The target was a Bet v I/major latex protein domain-containing protein from a plant of the order Lamiales, possibly a single domain of it. Its binding site combined helices and loops, with hydrophobic side chains lying beside acidic ones. The binder was a nanobody, numbered here sequentially along its chain rather than by an antibody scheme. All structures, and every gain, loss or lack of change described, were computed rather than measured.

Target sequence: MGKLVSQISIRWEGEVFQLFLSPNHFSNICPDIIHSVDLVASQWGSVDSIILWNYNIEIIEAVNYENKSIRYKVIEGDVMQVYNEFKICVDVSAINEEENLVTWTNEYDKKSEAMPEPTLILEAGLAMTKQIENHPIIFPN

Starting nanobody: QVQLVESGGGLVQAGGSLRLSCAASGSTFRFFNSGWYRQAPGKQRELVAAIRFLGITNYADSVKGRFTLSRDNAKNTVYLQMNSLKPEDTAVYYCNVGGRRSYWGQGTQVTVSS

Co-folded model of the target and the binder:
Amino acid sequence: MGKLVSQISIRWEGEVFQLFLSPNHFSNICPDIIHSVDLVASQWGSVDSIILWNYNIEIIEAVNYENKSIRYKVIEGDVMQVYNEFKICVDVSAINEEENLVTWTNEYDKKSEAMPEPTLILEAGLAMTKQIENHPIIFPN
Amino acid sequence: QVQLVESGGGLVQAGGSLRLSCAASGSTFRFFNSGWYRQAPGKQRELVAAIRFLGITNYADSVKGRFTLSRDNAKNTVYLQMNSLKPEDTAVYYCNVGGRRSYWGQGTQVTVSS
């Protein structure tokens, strides 16, 4: 079993955790990284919802609203050709009123020692998180 | 705004080789699936070779063993090495990056003479 962890801090006026709960905006936020995010089953932000991210189908396995943590499990797609198991956790913690620390964790079981470490998957998460800073905020008034 | 610059096409005799290159500008395509398609006159565009962002490759049956796809993520470039070329490989070859919201190159002509 393997694990990769990385963090990035961002400044954004909106609720960062809500973007990860309802991630349908990411194809507009960072089309160079995420070309599509589609709800396949259930509803956005709920445990057991099934989401198509680019080429992989993921289920929300757990949400902790108090700690602002989401765990996704990859259930279909290219990732499952390289790994027996792949989970992606995203955690959001406030540094201050304007800054959030976003932590990405990949937990995985490679199909063989010859399979690559998922550094590109982790890098994609960090890169999409950075792009949030450039996204305009729509205030609900 | 990704632009794809294709190169390496041309005229070659049967049994010869060509190497196609597709370089992305403006952004990285290492997060996307990419590859090559081709279209001969009067035929539908068909997949030739694809490389998924995790490195998994697949090839059309007609080119397996003769064509090799590779990717250099540092240079945002994908390559198609075409060996043992046949007249039926004659087509316009198109680079593709990104799946559904995909970017296409302008195409490069490959002509294989008998």

At the start, the nanobody's CDR1 lay against target Asp32, Ile33, His35, Tyr55 and the helix carrying Leu120. CDR2 reached that helix and target Asp78 to Val82, while CDR3 met target His35 and Asp38. Below, edited residues are always the binder's.

## Mutant 1: Phe31Ile and Gly98Thr

Phe31Ile with Gly98Thr was predicted to be deleterious. In CDR1, Phe31 had rested on target Ile33, Leu120 and Ala124, while Gly98 in CDR3 only grazed target His35 and Tyr55. The mutant could not be placed reliably. Losing the ring or crowding the glycine's position could each have been responsible, and the starting design remained the running best.

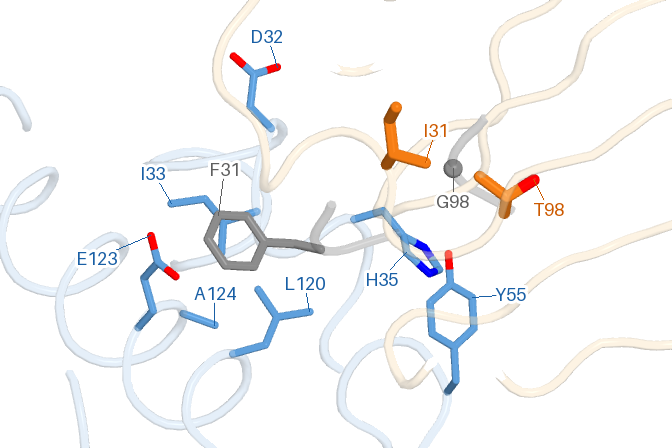
Phe31Ile and Gly98Thr near target Ile33, His35, Tyr55 and Leu120, with old side chains gray, new ones orange and target residues blue. Dashes in these pictures mark polar contacts in a single prediction; the discussion ignores those that don't recur across predictions.

## Mutant 2: Ser27Ile and Arg100Met

The calculation disfavored Ser27Ile with Arg100Met. Binder Ser27 in CDR1 had brushed target Asp32, and Arg100 in CDR3 had formed a salt bridge with target Asp38. Both became hydrophobic, plausibly a poor match for acidic neighbors, but the resulting pose was too uncertain to show what happened.

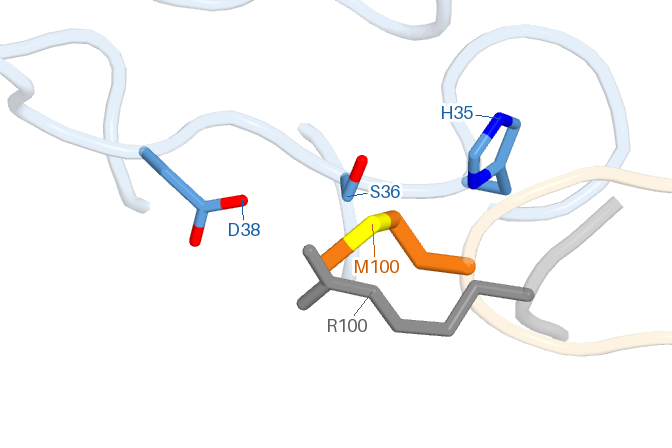
Arg100Met near target His35, Ser36 and Asp38.

## Mutant 3: Arg100Ala

With Arg100Ala, predicted binding was essentially unchanged. Alanine gave up the salt bridge to target Asp38 and found no lasting partner, suggesting that this bridge contributed little in the starting pose. The edit was not kept.

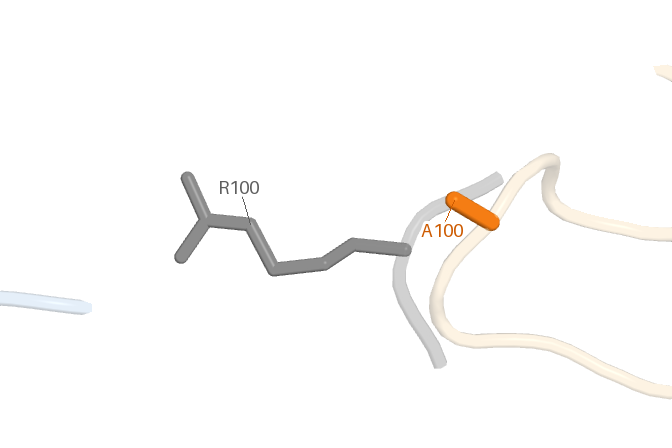
Arg100Ala, with no target residue close enough to be drawn.

## Mutant 4: Gly99Leu

Gly99Leu was predicted to be strongly beneficial and became the running best. This CDR3 glycine had scarcely reached target Tyr55, whereas leucine lay along the target loop from Asp32 to His35. A hydrophobic side chain probably filled space that glycine had left empty.

The pose also shifted. Binder Phe31 traded target Leu120 for Ala127, Phe32 left target Ile33 and His35, Thr28 met target Asp32, and Arg100 hydrogen-bonded to the backbone of target Ser27. The gain may therefore have reflected the whole rearrangement.

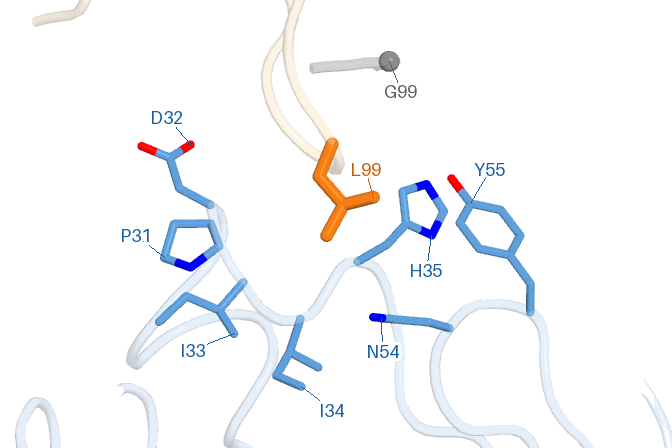
Gly99Leu beside target Asp32, Ile33, Ile34, His35 and Tyr55.

## Mutant 5: Arg30Pro

Arg30Pro was predicted to be neutral and was not carried forward. The CDR1 arginine had leaned on target Leu120 and paired with target Glu123, while proline kept only a faint touch on Leu120. Either the salt bridge mattered little or changes elsewhere compensated, such as binder Tyr103 meeting target Asp32.

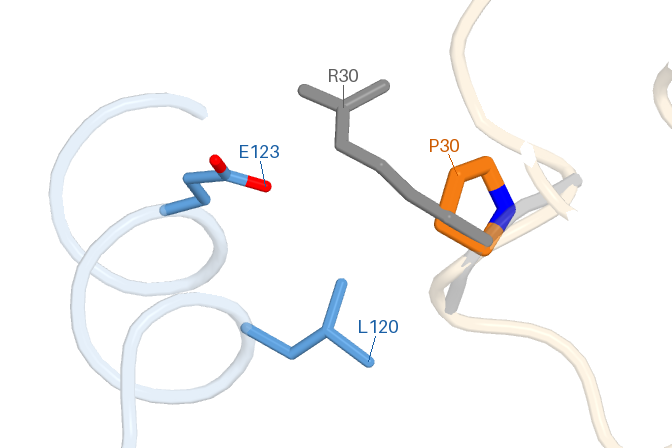
Arg30Pro near target Leu120 and Glu123.

## Mutant 6: Arg101Lys

Arg101Lys sharply reduced predicted binding. In the running best, this CDR3 arginine formed a salt bridge with target Asp32, but the lysine mutant had no dependable pose. Positive charge alone was apparently insufficient, perhaps because arginine's flat guanidinium group offers more reach and more hydrogen bonds.

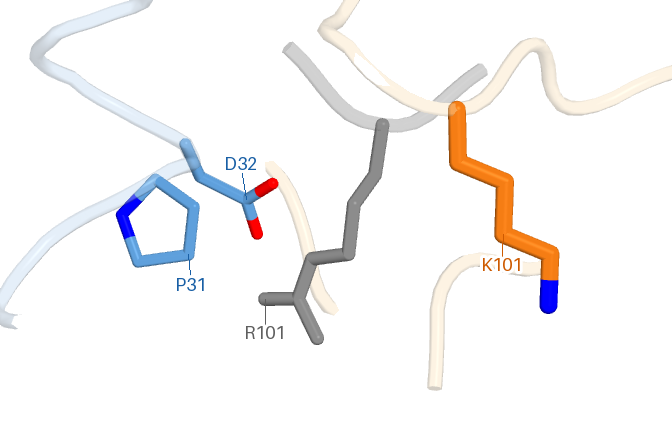
Arg101Lys near target Pro31 and Asp32.

## Mutant 7: Arg100Gln

Arg100Gln was strongly disfavored by the calculation. Since the pose shift, Arg100 had hydrogen-bonded to target Ser27, Asn28 and the Pro31 backbone, and lain against Pro31 and His35. The shorter, uncharged glutamine held none of these, and binder Leu99 lost its hold on target Asp32 to Ile34. An arginine that was dispensable in Mutant 3 now seemed to anchor CDR3, so a position's tolerance needs rechecking when the pose moves.

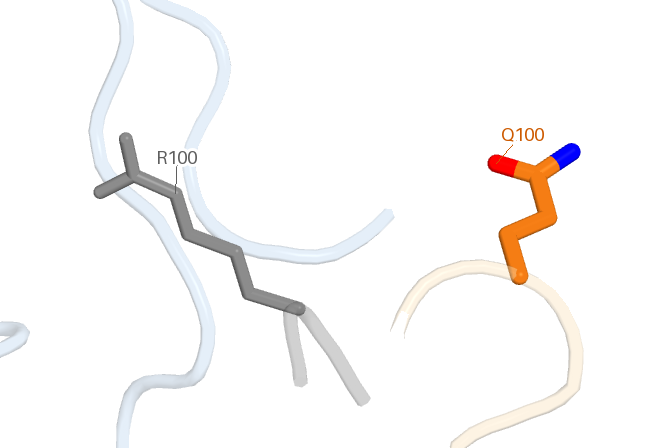
Arg100Gln, with no target residue within drawing range.

## Mutant 8: Ile56Pro and Leu99Pro

Predicted binding was reduced by Ile56Pro with Leu99Pro. Ile56 in CDR2 had touched target Asp78 and Gln81, where proline made no stable contact. Pro99 sat against target His35, Asn54 and Tyr55 instead of following Asp32 to Ile34. The pose moved, and binder Arg100 lost its hydrogen bonds to target Ser27. Proline restricts the backbone and has little reach, which could have hurt at either position.

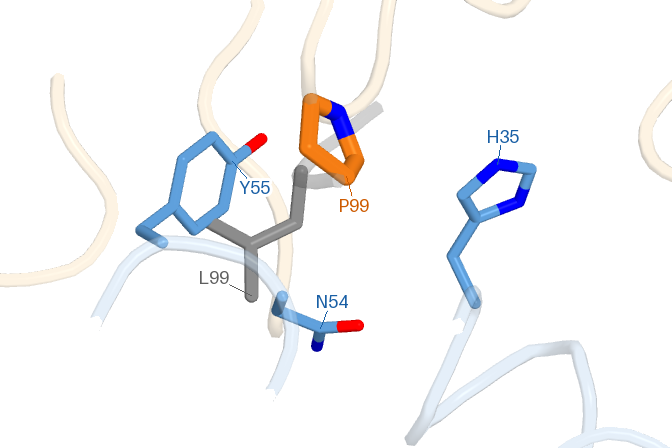
Leu99Pro beside target His35, Asn54 and Tyr55.

## Mutant 9: Arg52Tyr and Arg101Asn

Together, Arg52Tyr and Arg101Asn were predicted to be highly deleterious. Arg52 in CDR2 had formed a salt bridge with target Asp78, and Arg101 another with target Asp32. Neither replacement carried a charge, and no trustworthy pose emerged. Since changing Arg101 alone had already been costly, this said little about Arg52 itself.

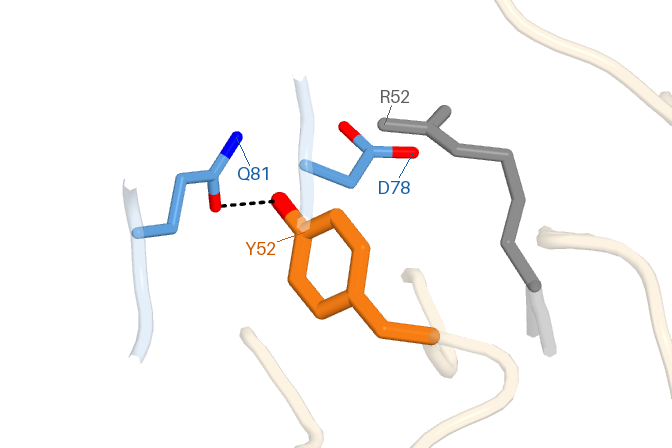
Arg52Tyr near target Asp78 and Gln81.

## Mutant 10: Phe32Leu and Phe53Met

The calculation strongly favored Phe32Leu with Phe53Met, and both edits joined Leu99 in the running best. Leu32 in CDR1 touched target Asp32, as phenylalanine had. Met53 in CDR2 kept target Ile121 but let go of Leu120. Elsewhere, binder Arg52 gained target Tyr55, Tyr103 gained target Asp32, and Arg100 exchanged the backbone of target Ser27 for that of His35, while Leu99 lost target Asp32 and Ile34.

Replacing rigid rings with slimmer, more flexible side chains may have let the loops settle better. The contacts did not clearly explain so large a gain, and neither edit was tested alone.

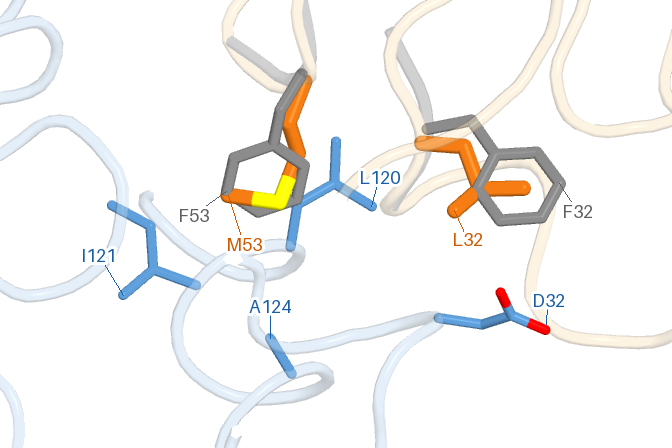
Phe32Leu and Phe53Met with target Asp32, Leu120, Ile121 and Ala124.

## Mutant 11: Leu32Lys and Arg101Val

With Leu32Lys and Arg101Val, predicted binding was greatly reduced. Lys32 still touched target Asp32 but formed no salt bridge with it. Arg101 had by now been resting on target Pro31, and valine lost that contact. Binder Arg100 also lost its backbone hydrogen bond to target Pro31, and Tyr103 its hydrogen bond to target Asp32. This fitted a need for arginine at 101, although Lys32 may have shared the cost.

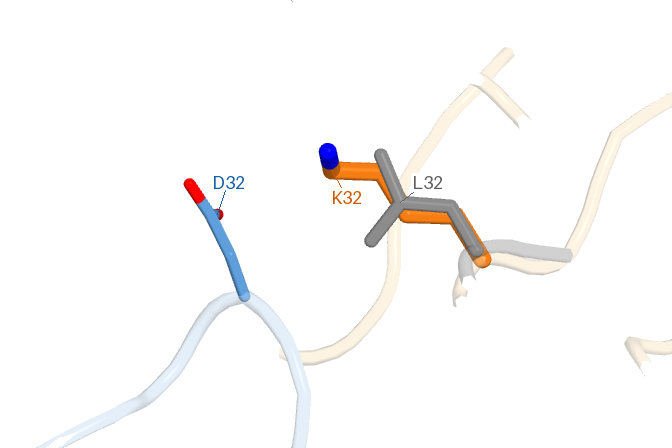
Leu32Lys beside target Asp32.

## Mutant 12: Phe31Leu and Leu54Ile

Phe31Leu with Leu54Ile was heavily disfavored by the calculation. Leu31 kept target Ile33, Glu123 and Ala124 but exchanged Ala127 for Leu120. In CDR2, Ile54 kept target Asp78 and Ile121 but exchanged Val79 for Val82. Both positions stayed hydrophobic and in contact, so shape probably mattered, though the two effects could not be separated.

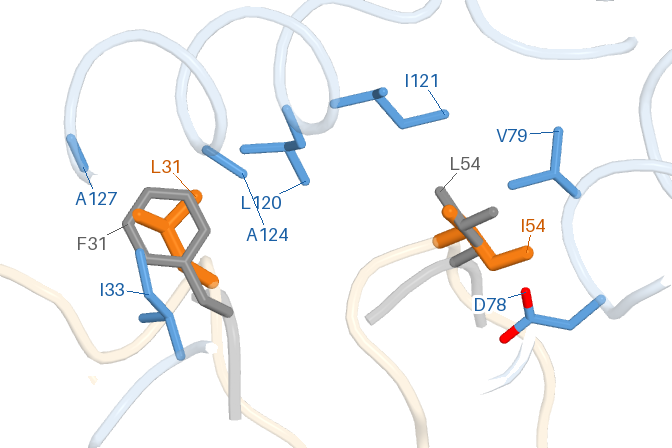
Phe31Leu and Leu54Ile among target Ile33, Val79, Ile121, Ala124 and Ala127.

## Mutant 13: Leu99Asp

Leu99Asp was predicted to be deleterious. Leucine had lain against target Ile33, His35 and Tyr55. Aspartate kept the latter pair and hydrogen-bonded to Tyr55, but lost Ile33, while binder Arg100 came away from target Pro31. The new hydrogen bond likely could not repay the lost hydrophobic contact and the cost of partly burying a charge.

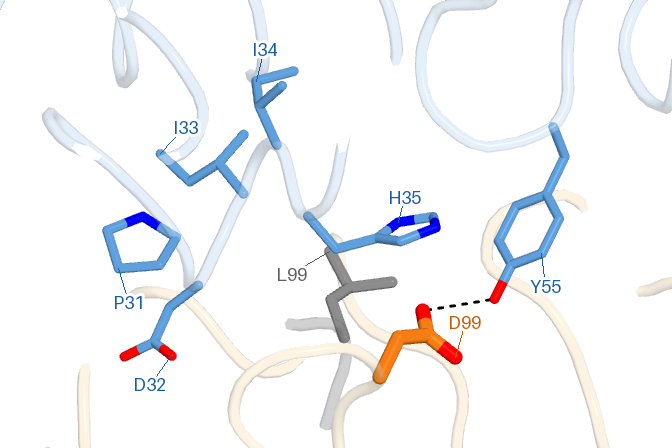
Leu99Asp near target Pro31, Ile33, His35 and Tyr55.

## Mutant 14: Leu54Thr

Leu54Thr greatly reduced predicted binding. Leucine had nestled among target Asp78, Val79 and Ile121, and with threonine the binder's placement became uncertain. A shorter, more polar side chain presumably filled this largely hydrophobic spot poorly. Like the isoleucine in Mutant 12, threonine also branches next to the backbone, which may not have suited the position.

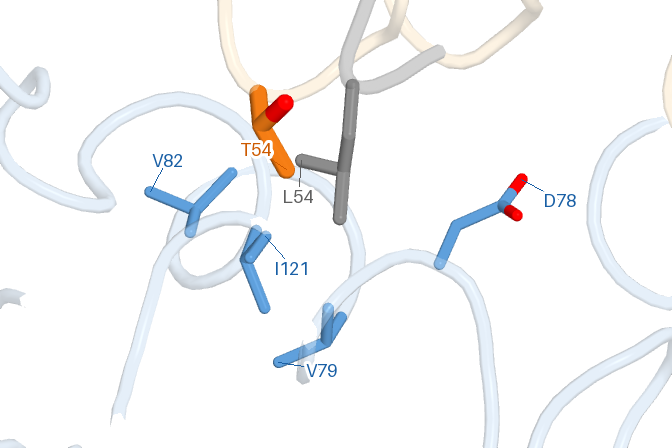
Leu54Thr near target Asp78, Val79, Val82 and Ile121.

## Mutant 15: Met53Ile

Met53Ile was predicted to be strongly deleterious. Methionine had reached target Ile121, whereas isoleucine met Leu120 instead. Binder Asn33 and Arg52 both lost target Tyr55, and Leu32 lost target Asp32. Phenylalanine had also reached Ile121, so a longer side chain without early branching probably fitted better here.

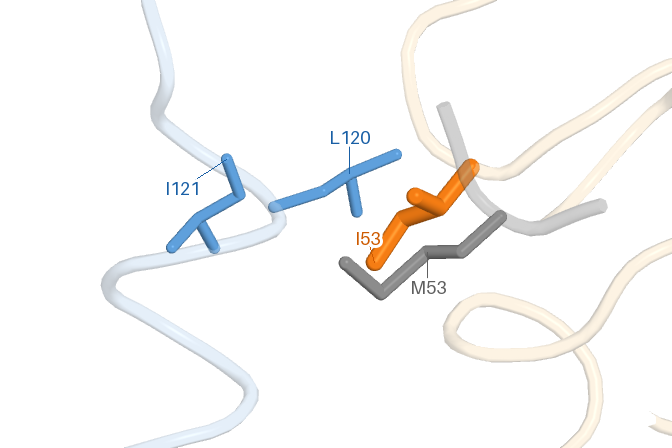
Met53Ile beside target Leu120 and Ile121.

## The resulting design

The best design overall was Mutant 10, carrying Phe32Leu, Phe53Met and Gly99Leu. Its predicted binding was greatly improved over the start, and its interface was modelled with confidence.

Final nanobody: QVQLVESGGGLVQAGGSLRLSCAASGSTFRFLNSGWYRQAPGKQRELVAAIRMLGITNYADSVKGRFTLSRDNAKNTVYLQMNSLKPEDTAVYYCNVGLRRSYWGQGTQVTVSS

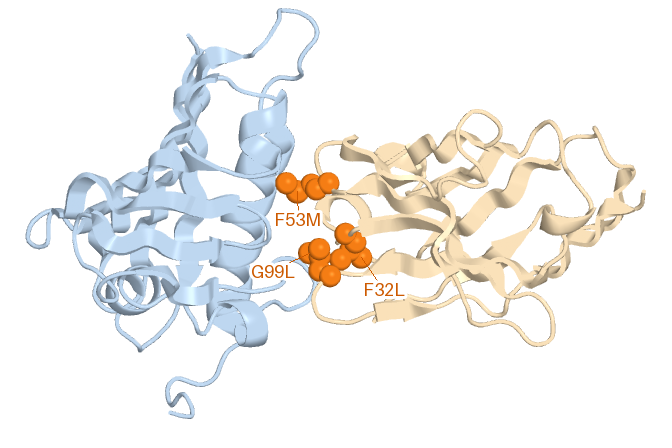
The whole final complex, with the target pale blue, the binder pale orange and side chains that differ from the start as orange spheres.

## What this target wanted

The predictions favored hydrophobic side chains of particular shapes: binder Leu99 against target Ile33, His35 and Tyr55, Leu54 against target Val79 and Ile121, and Met53 reaching Ile121. They also supported Phe31 between target Ile33 and the helix at Ala124 and Ala127, and Leu32 beside target Asp32, though these positions were only changed alongside others.

Once Leu99 was present, the predictions favored arginines at binder positions 100 and 101, along the target stretch from Ser27 to His35. Binder Arg52 paired with target Asp78, and Asn33 and Tyr103 hydrogen-bonded to target Tyr55 and Asp32 respectively, but none of these was tested alone. The salt bridge from binder Arg30 appeared dispensable.

The calculations argued against glycine or aspartate at binder position 99, isoleucine at 53, threonine at 54, and replacing either CDR3 arginine in the shifted pose, even with lysine at 101.